Minibinder mutations against a Lichenibacterium DUF4440 protein

The site on this DUF4440 domain-containing protein from Lichenibacterium posed a problem of mixed chemistry. One part was an extended, largely hydrophobic N-terminal segment, and the other was a sheet surface where small and polar residues lay beside arginines. A 94-residue minibinder had to accommodate both. All structures and binding effects here were predicted by evaluating computer models, and none was measured.

Target sequence: MRHAIAIPILVALSGAAGATPAQRDAHMDDYLAIWSRNGAITPAIVSRLYARRVDYYGHAMSAEAVYRDKLAFTRAWPVRRYAAVPGTVTNDCGAGADRCRVTALMRWSRADGAGHSASGTNSVRLDLARQDGALKIVRESGAPASGRR

Starting binder: MEEVELNKEYAKKLAKEIVEKVKKYEEKEIDVTVPITVAPEAEIDVDQLVDFIEFLKEELDKEDVGKVSIDLKNPKIANGKVKEVNIVIDIEKK

Folding the sequences together gives this model.
């Protein structure tokens, strides 16, 4: 049994401006495409994308633990599609940046092999830091958290 | 309708209001919808919205009301700026 509450708000005040949204972002597009395909989820791809230590949806994890979580998710939801909502990507990674952030809204869908499916729009955020000469994900977050995508 | 800024301070305030309202009901499962409208004179990008959602989740988790999940529904975005969105908070009380 559920109860519903509504709290409407009007945002009439703005904070300091953040990064300028982009219409497209190759980094975010490539990231989402990798997780939309089962064959792309390998230890090599995960180690290329992720730092050795990652804040993964609020949990401190190694890149290998992230790999196992992503792989387990594909077993639960073998059909998945992720795409950025156009015009929602912000990316403050400049040439030579040692730390930066990429944020987007994404459309997602998923299905299992037993007739269950779901879809929605979530946020996704990647915090990147330079490790071994390359920018790698040190934090992955979004709403909803914990693979409830 | 309350006029606000989407910042950490407001996230604390909203979280307390949500918890107060949720505690008044006997139901174990409660959906709280926060319909957000952004006034024409205000500018909120997606990064600012995501910051606010993260602040809100942190504050709700501190309140120990149960399992909290936050979804976004019906976003309306023009020229990279948020115009409308519904924040949907699903609470399963412990």
């Amino acid at each position: 049994m559920r109860h519903a509450i509504a709290i409407p708000i009007l945002v009439a005040l703005s904070g300091a401006a953040g990064a300028t949204p982009a219409q497209r972002d190759a980094h975010m597009d490539d990231y989402l495409a990798i997780w939309s395909r089962n064959g792309a989820i390998t230890p090599a791809i995960v180690s290329r994308l992720y730092a050795r230590r990652v804040d993964y949806y609020g949990h401190a994890m190694s890149a290998e633990a992230v790999y196992r979580d992503k792989l387990a998710f594909t077993r639960a939801w073998p059909v998945r599609r992720y795409a950025a909502v156009p015009g929602t990507v912000t990316n403050d990674c400049g040439a030579g940046a040692d730390r930066c952030r990429v944020t987007a809204l994404m459309r997602w869908s998923r299905a299992d092999g037993a007739g269950h499916s779901a879809s929605g729009t979530n946020s996704v955020r990647l915090d990147l830091a330079r490790q071994d000469g390359a920018l790698k994900i040190v934090r992955e977050s979004g709403a909803p958290a914990s693979g409830r995508r | 309708m309350e006029e606000v800024e989407l910042n950490k301070e407001y996230a604390k305030k909203l979280a307390k209001e949500i918890v107060e309202k949720v505690k008044k009901y006997e139901e174990k499962e409660i959906d709280v919808t926060v319909p957000i409208t952004v006034a024409p004179e205000a500018e909120i990008d997606v990064d600012q919205l995501v910051d606010f959602i993260e602040f809100l989740k942190e504050e709700l988790d501190k309140e120990d009301v149960g399992k909290v999940s936050i979804d976004l529904k019906n976003p309306k975005i023009a020229n990279g700026k948020v115009k409308e969105v519904n924040i949907v908070i699903d609470i399963e009380k412990k």

In the starting model, the binder's first strand paired with the target's backbone from H3 to V11, and its N-terminal loop and first helix flanked the same segment. Its second helix lay on the target's sheet, near R101, R125 and R139. Each variant was made from the current lead, initially this starting design, and compared with it.

Variant 1. The binder with V50->Q was predicted to outbind the starting design. In the binder's second helix, valine had rested against the target's T103, S123 and R125. Glutamine kept the R125 contact, reached G142 and donated or accepted a hydrogen bond at S123. An uncharged amide probably suited this polar patch better than a short hydrocarbon did. The variant became the current lead.

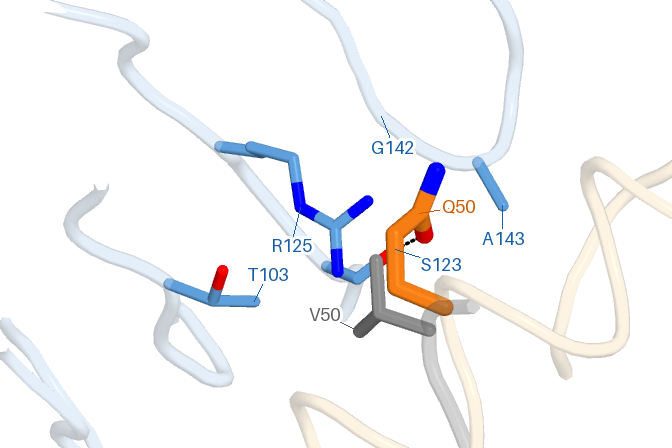
V50->Q near the target's T103, S123, R125 and G142, with the old side chain gray, the new one orange and target residues blue. In every panel, a dashed line is a polar contact in that particular model; the text goes by what most predictions agree on, which may be fewer bonds.

Variant 2. For A39->R + V46->W, predicted binding was far weaker than that of the current lead. The binder's A39, just past its first strand, had made a backbone hydrogen bond with the target's V11 and touched A12. Its V46, in the second helix, had sat against the target's T88, A104 and L105. The variant could not be placed reliably on the target, so its contacts were unknown. Crowding by either large side chain was plausible, and the pair was dropped.

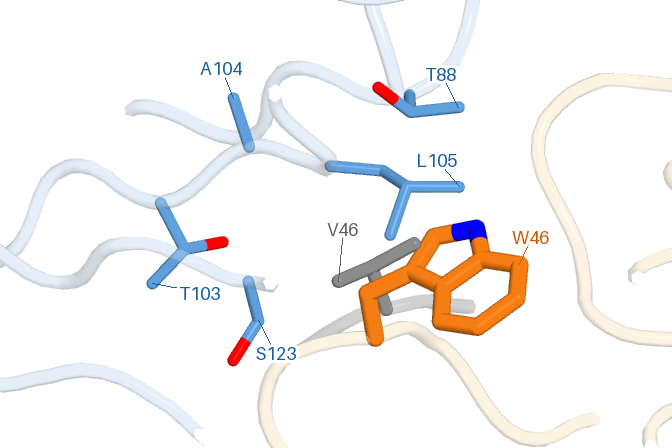
V46->W with the target's T88, T103, A104, L105 and S123.

Variant 3. After V34->I + V38->I + D45->T, the predicted affinity was higher. In the binder's first strand, I34 kept valine's contacts with the target's I7 and I9, while I38 settled against V11, which valine had only grazed. In the following binder loop, aspartate had hardly reached the target's A19 and T90, whereas T45 lay against P21. Isoleucine adds a carbon while keeping the beta branching that favors strands, so fuller hydrophobic packing may have helped. No single mutation could be credited, and all three entered the lead.

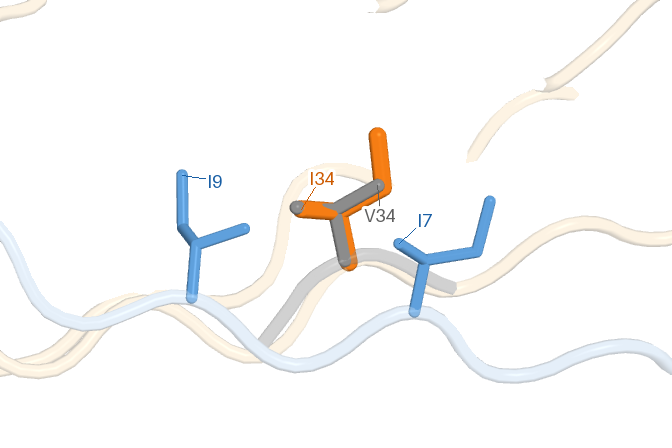
V34->I beside the target's I7 and I9.

Variant 4. The binder with M1->V roughly matched the current lead in predicted binding. At the binder's N-terminus, valine touched the target's I9 and L10 just as methionine had. Either hydrophobic side chain seemed adequate, and the lead kept M1.

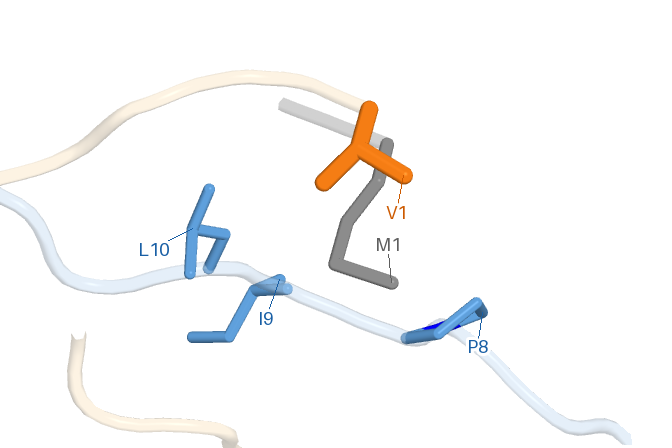
M1->V beside the target's P8, I9 and L10.

Variant 5. For E2->S + V82->I, modelled binding was stronger than the current lead's. In the binder's N-terminal loop, S2 kept glutamate's backbone hydrogen bond with the target's L10. Position 82, in the binder's fourth strand, made no consistent target contact with either side chain. Nearby, the binder's V4 and E5 lost contact with the target's V11 and S14, respectively. The contacts did not explain the gain, but both mutations were carried forward.

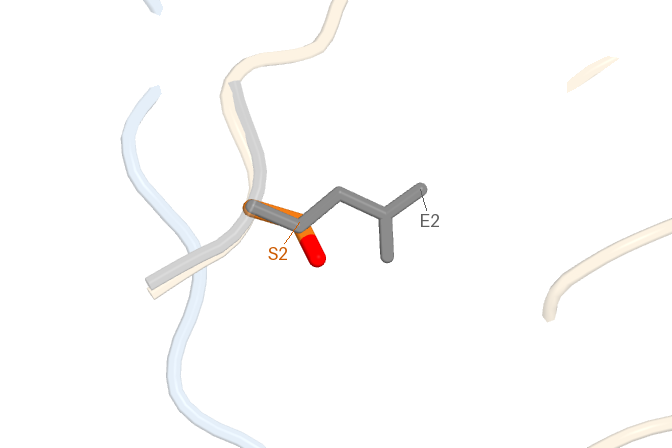
E2->S, with no target residue close enough to be drawn.

Variant 6. After T37->W + I38->M, the computed affinity was much lower. In the binder's first strand, W37 retained the backbone hydrogen bonds with the target's I9 and V11, but lay against P8 where threonine had touched L10. The binder's M38 still met the target's V11, although its I44 no longer did. Giving up beta branching at adjacent positions may have loosened this end of the strand. The individual effects were not separable, and neither mutation was kept.

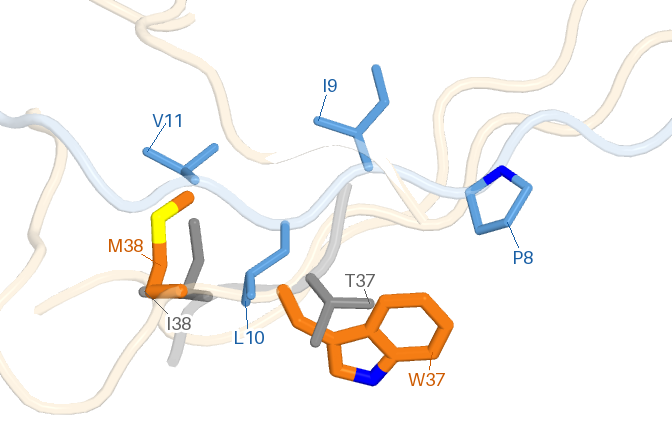
T37->W + I38->M along the target's P8, I9, L10 and V11.

Variant 7. The binder with E27->Y was predicted to underperform the current lead. In the loop before the binder's first strand, tyrosine touched the target's M1 and H3, as glutamate had. Farther away, the binder's I34, I44 and V46 lost packing against the target, while its D47 gained a salt bridge with the target's R101 and its Q50 a hydrogen bond with S141. The ring found no new partner, and the local contacts left the decline unexplained. The lead kept E27.

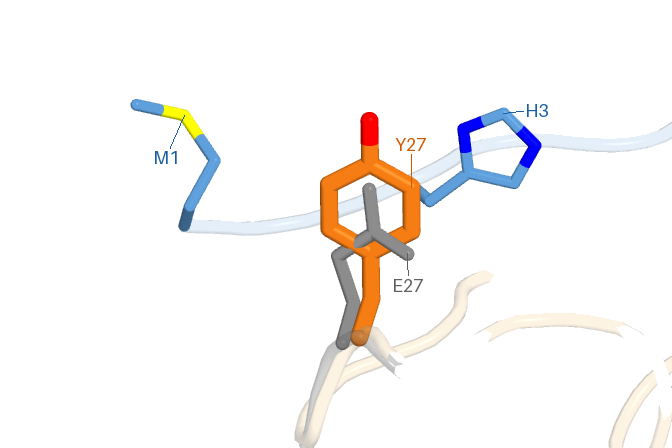
E27->Y near the target's M1 and H3, with the old binder laid onto the new pose.

Variant 8. For E41->N, predicted binding was about on par with the current lead's. This binder loop residue had only brushed the target's A12 and S14, and asparagine only brushed S14. Its charge apparently mattered little at the rim of the interface, and E41 stayed.

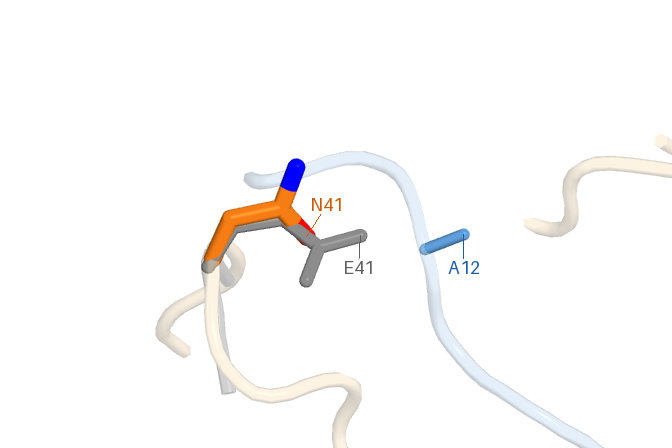
E41->N near the target's A12.

Variant 9. After L14->V + E43->Q + D47->E, the modelled affinity was lower. In the binder's first helix, the shorter V14 lost leucine's contact with the target's I7 and scarcely reached I9. The binder's loop residue Q43 preserved the hydrogen bond with the target's S14. In the second helix, E47 still touched the target's T90 and hydrogen-bonded with R125, but lost aspartate's salt bridge with R125 and hydrogen bond with T103. Either thinner hydrophobic cover or a displaced carboxylate could have been responsible. The set was discarded.

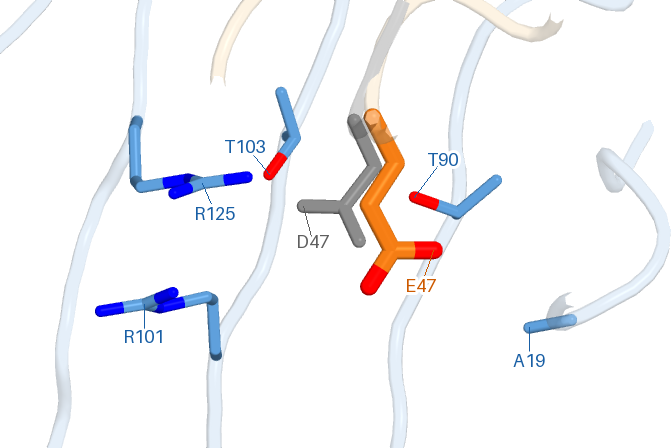
D47->E among the target's T90, R101, T103 and R125.

Variant 10. The binder with E3->N + Q50->R fell far short of the current lead in predicted binding. In its N-terminal loop, N3 largely gave up glutamate's contact with the target's L10. In its second helix, R50 touched the target's S123, G142 and A143, but lost the hydrogen bond with S123 and brought a positive charge close to R125. Repulsion was a likely contributor, although the loop mutation could have shared the cost. Neither was adopted.

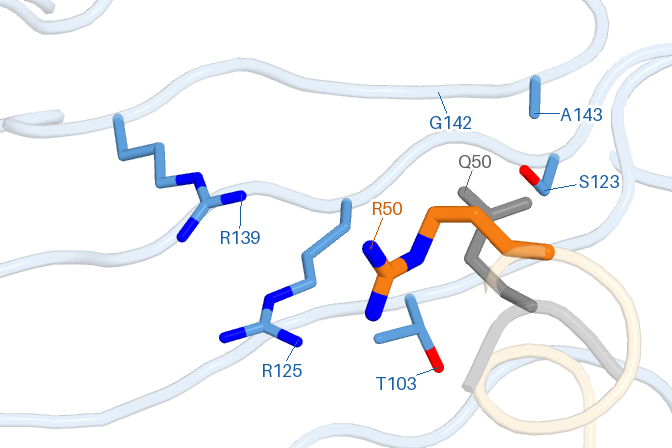
Q50->R near the target's S123, R125, G142 and A143.

Variant 11. For K21->S + G80->V, computed binding was comparable to the current lead's. In the binder's first helix, lysine had lain across the target's I5 and I7, whereas serine hardly reached I5. In a binder loop, V80 met the target's P21, A22, Q23 and G87, where glycine had made only glancing contact. A loss and a gain may have cancelled. The distant contact shifts of variant 7 largely recurred here without a penalty, which made them a poor guide to outcome. The lead was unchanged.

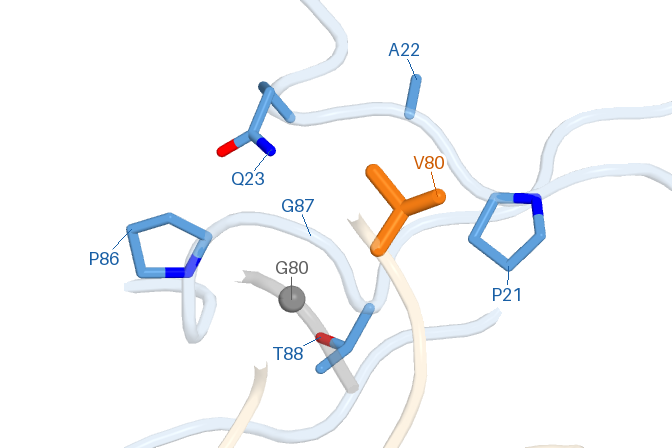
G80->V beside the target's P21, A22, Q23 and G87.

Variant 12. After V4->I + V46->A, the predicted affinity rose. In the binder's N-terminal loop, I4 added the target's V11 to valine's contact with I9, and its backbone hydrogen bonds shifted from L10 and A12 to A12 and L13. In the second helix, A46 kept contact with the target's A104 and L105 but released T88 and T103. Better cover of the hydrophobic segment or an easier fit against the sheet could explain the gain. The latter would agree with the tryptophan result in variant 2, although position 46 was never changed alone. Both mutations joined the lead.

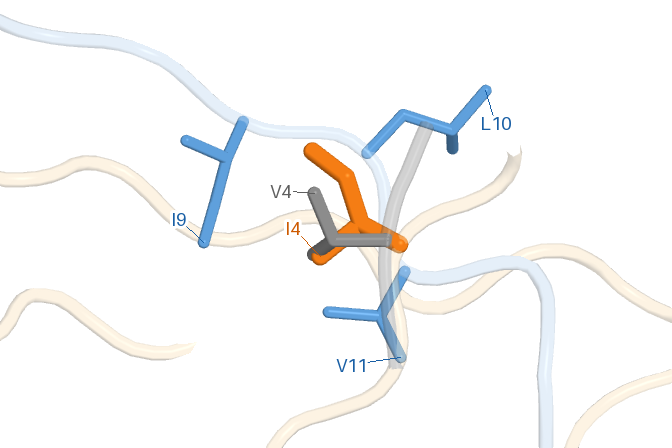
V4->I beside the target's I9, L10 and V11.

Variant 13. The binder with D31->I + Q50->W was predicted to bind far more weakly than the current lead. In its first strand, D31 had formed a salt bridge with the target's R2 and backbone hydrogen bonds with H3 and I5. Its Q50 had hydrogen-bonded with the target's S123. No dependable bound arrangement emerged for the variant. Removing the charge or forcing a bulky ring into the polar patch could each have been disruptive, and both mutations were dropped.

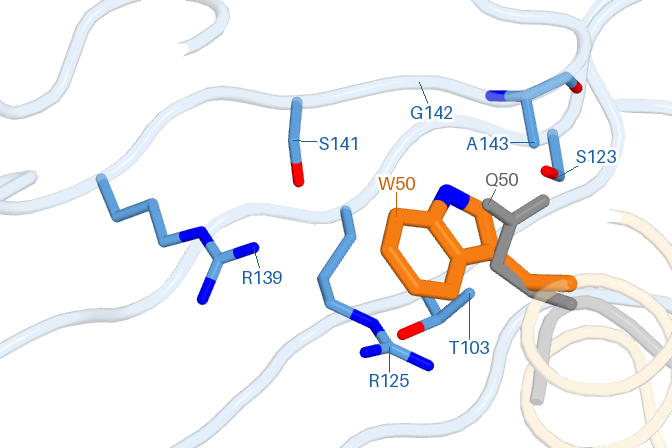
Q50->W with the target's T103, S123, R125 and G142.

Variant 14. For I18->F, modelled binding was much weaker than the current lead's. In the binder's first helix, isoleucine had only skimmed the target's I7, and phenylalanine made no lasting target contact. The neighboring binder residue E17 also lost contact with the target's I7. So little direct contact could hardly explain the size of the drop, and the ring may instead have disturbed the binder's own packing. I18 was retained.

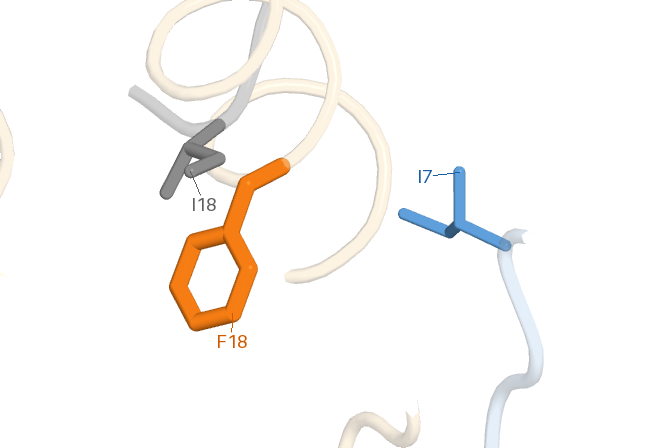
I18->F near the target's I7.

Variant 15. After D51->E, the computed affinity was far lower. From the binder's second helix, aspartate had formed salt bridges with the target's R101 and R125, while glutamate paired only with R125. The binder's D47 picked up R101, but its I44 and T45 lost contact with the target's V11 and P21, respectively. Since the charge was unchanged, the extra methylene probably misplaced the carboxylate among the arginines. The lead kept D51.

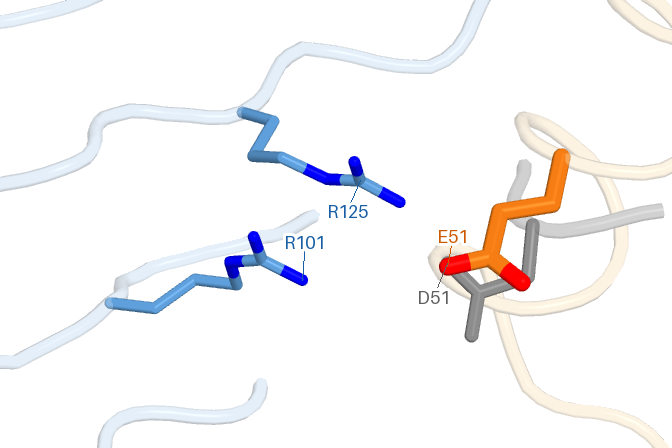
D51->E beside the target's R101 and R125.

Variant 16. The binder with L6->D + V32->I was predicted to underperform the current lead by a wide margin. In its N-terminal loop, leucine had covered the target's V11, whereas aspartate merely grazed S14, and the surrounding loop contacts rearranged. In its first strand, I32 added the target's I7 to valine's contact with I5. Replacing a hydrophobic contact with a charge seemed the likelier cause, though neither mutation was tried alone. Both were set aside.

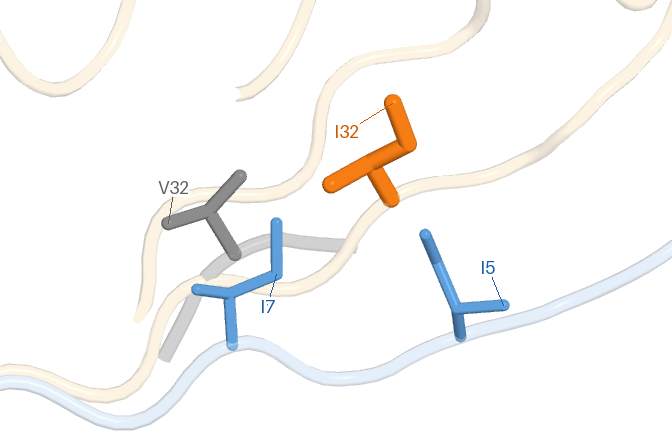
V32->I beside the target's I5 and I7, with the old binder laid onto the new pose.

Variant 17. For I34->M, predicted binding was weaker than the current lead's. In the binder's first strand, isoleucine had spanned the target's I7 and I9, but methionine touched only I9. The binder's I4 and I44 also lost contact with the target's V11. A flexible, unbranched chain probably fitted here less well than the beta-branched valine or isoleucine, and I34 stayed.

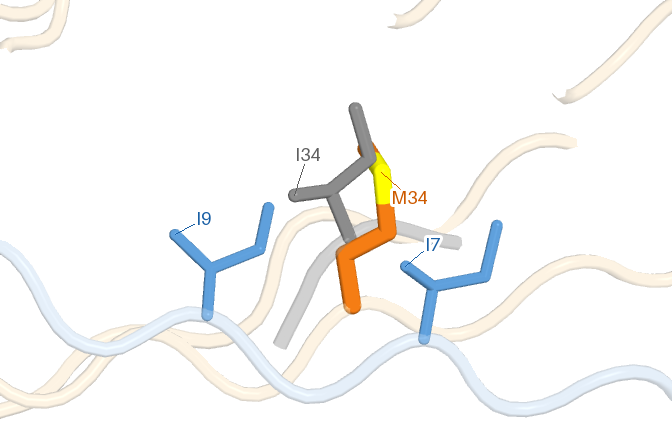
I34->M beside the target's I7 and I9.

The best design was variant 12, which carried E2->S + V4->I + V34->I + V38->I + D45->T + V46->A + V50->Q + V82->I. It was predicted to bind far better than the starting design, and its interface was modelled with confidence.

Final binder: MSEIELNKEYAKKLAKEIVEKVKKYEEKEIDVTIPITIAPEAEITADQLQDFIEFLKEELDKEDVGKVSIDLKNPKIANGKIKEVNIVIDIEKK

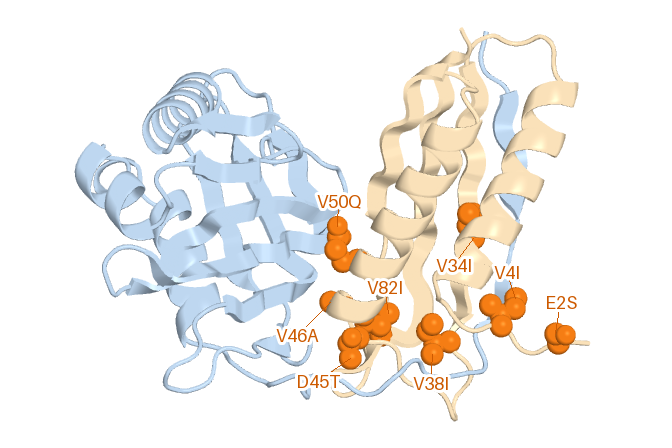
The whole final complex, with the target pale blue, the binder pale orange and side chains that differ from the start shown as orange spheres.

Along the target's N-terminal segment, the predictions favored backbone pairing through binder positions 29 to 39, with hydrophobic cover over the target's I5, I7, I9 and V11. The preferred designs had isoleucine at binder positions 4, 34 and 38 and kept L6, L14 and T37, with D31 facing the target's R2. Against the sheet, they had a small residue at binder position 46, a neutral amide at 50 for the target's S123, and D47, D51 and E54 for its arginines. The clearest evidence, from single mutations, supported the binder's Q50, D51, I34, I18 and E27.

The predictions argued against lengthening the binder's D51, putting methionine at 34, or placing aromatic rings at 18 or 27. Less certainly, because these came with other mutations, they also disfavored lengthening D47, tryptophan at binder positions 37, 46 or 50, a charge in place of L6, and a positive side chain beside the target's R125.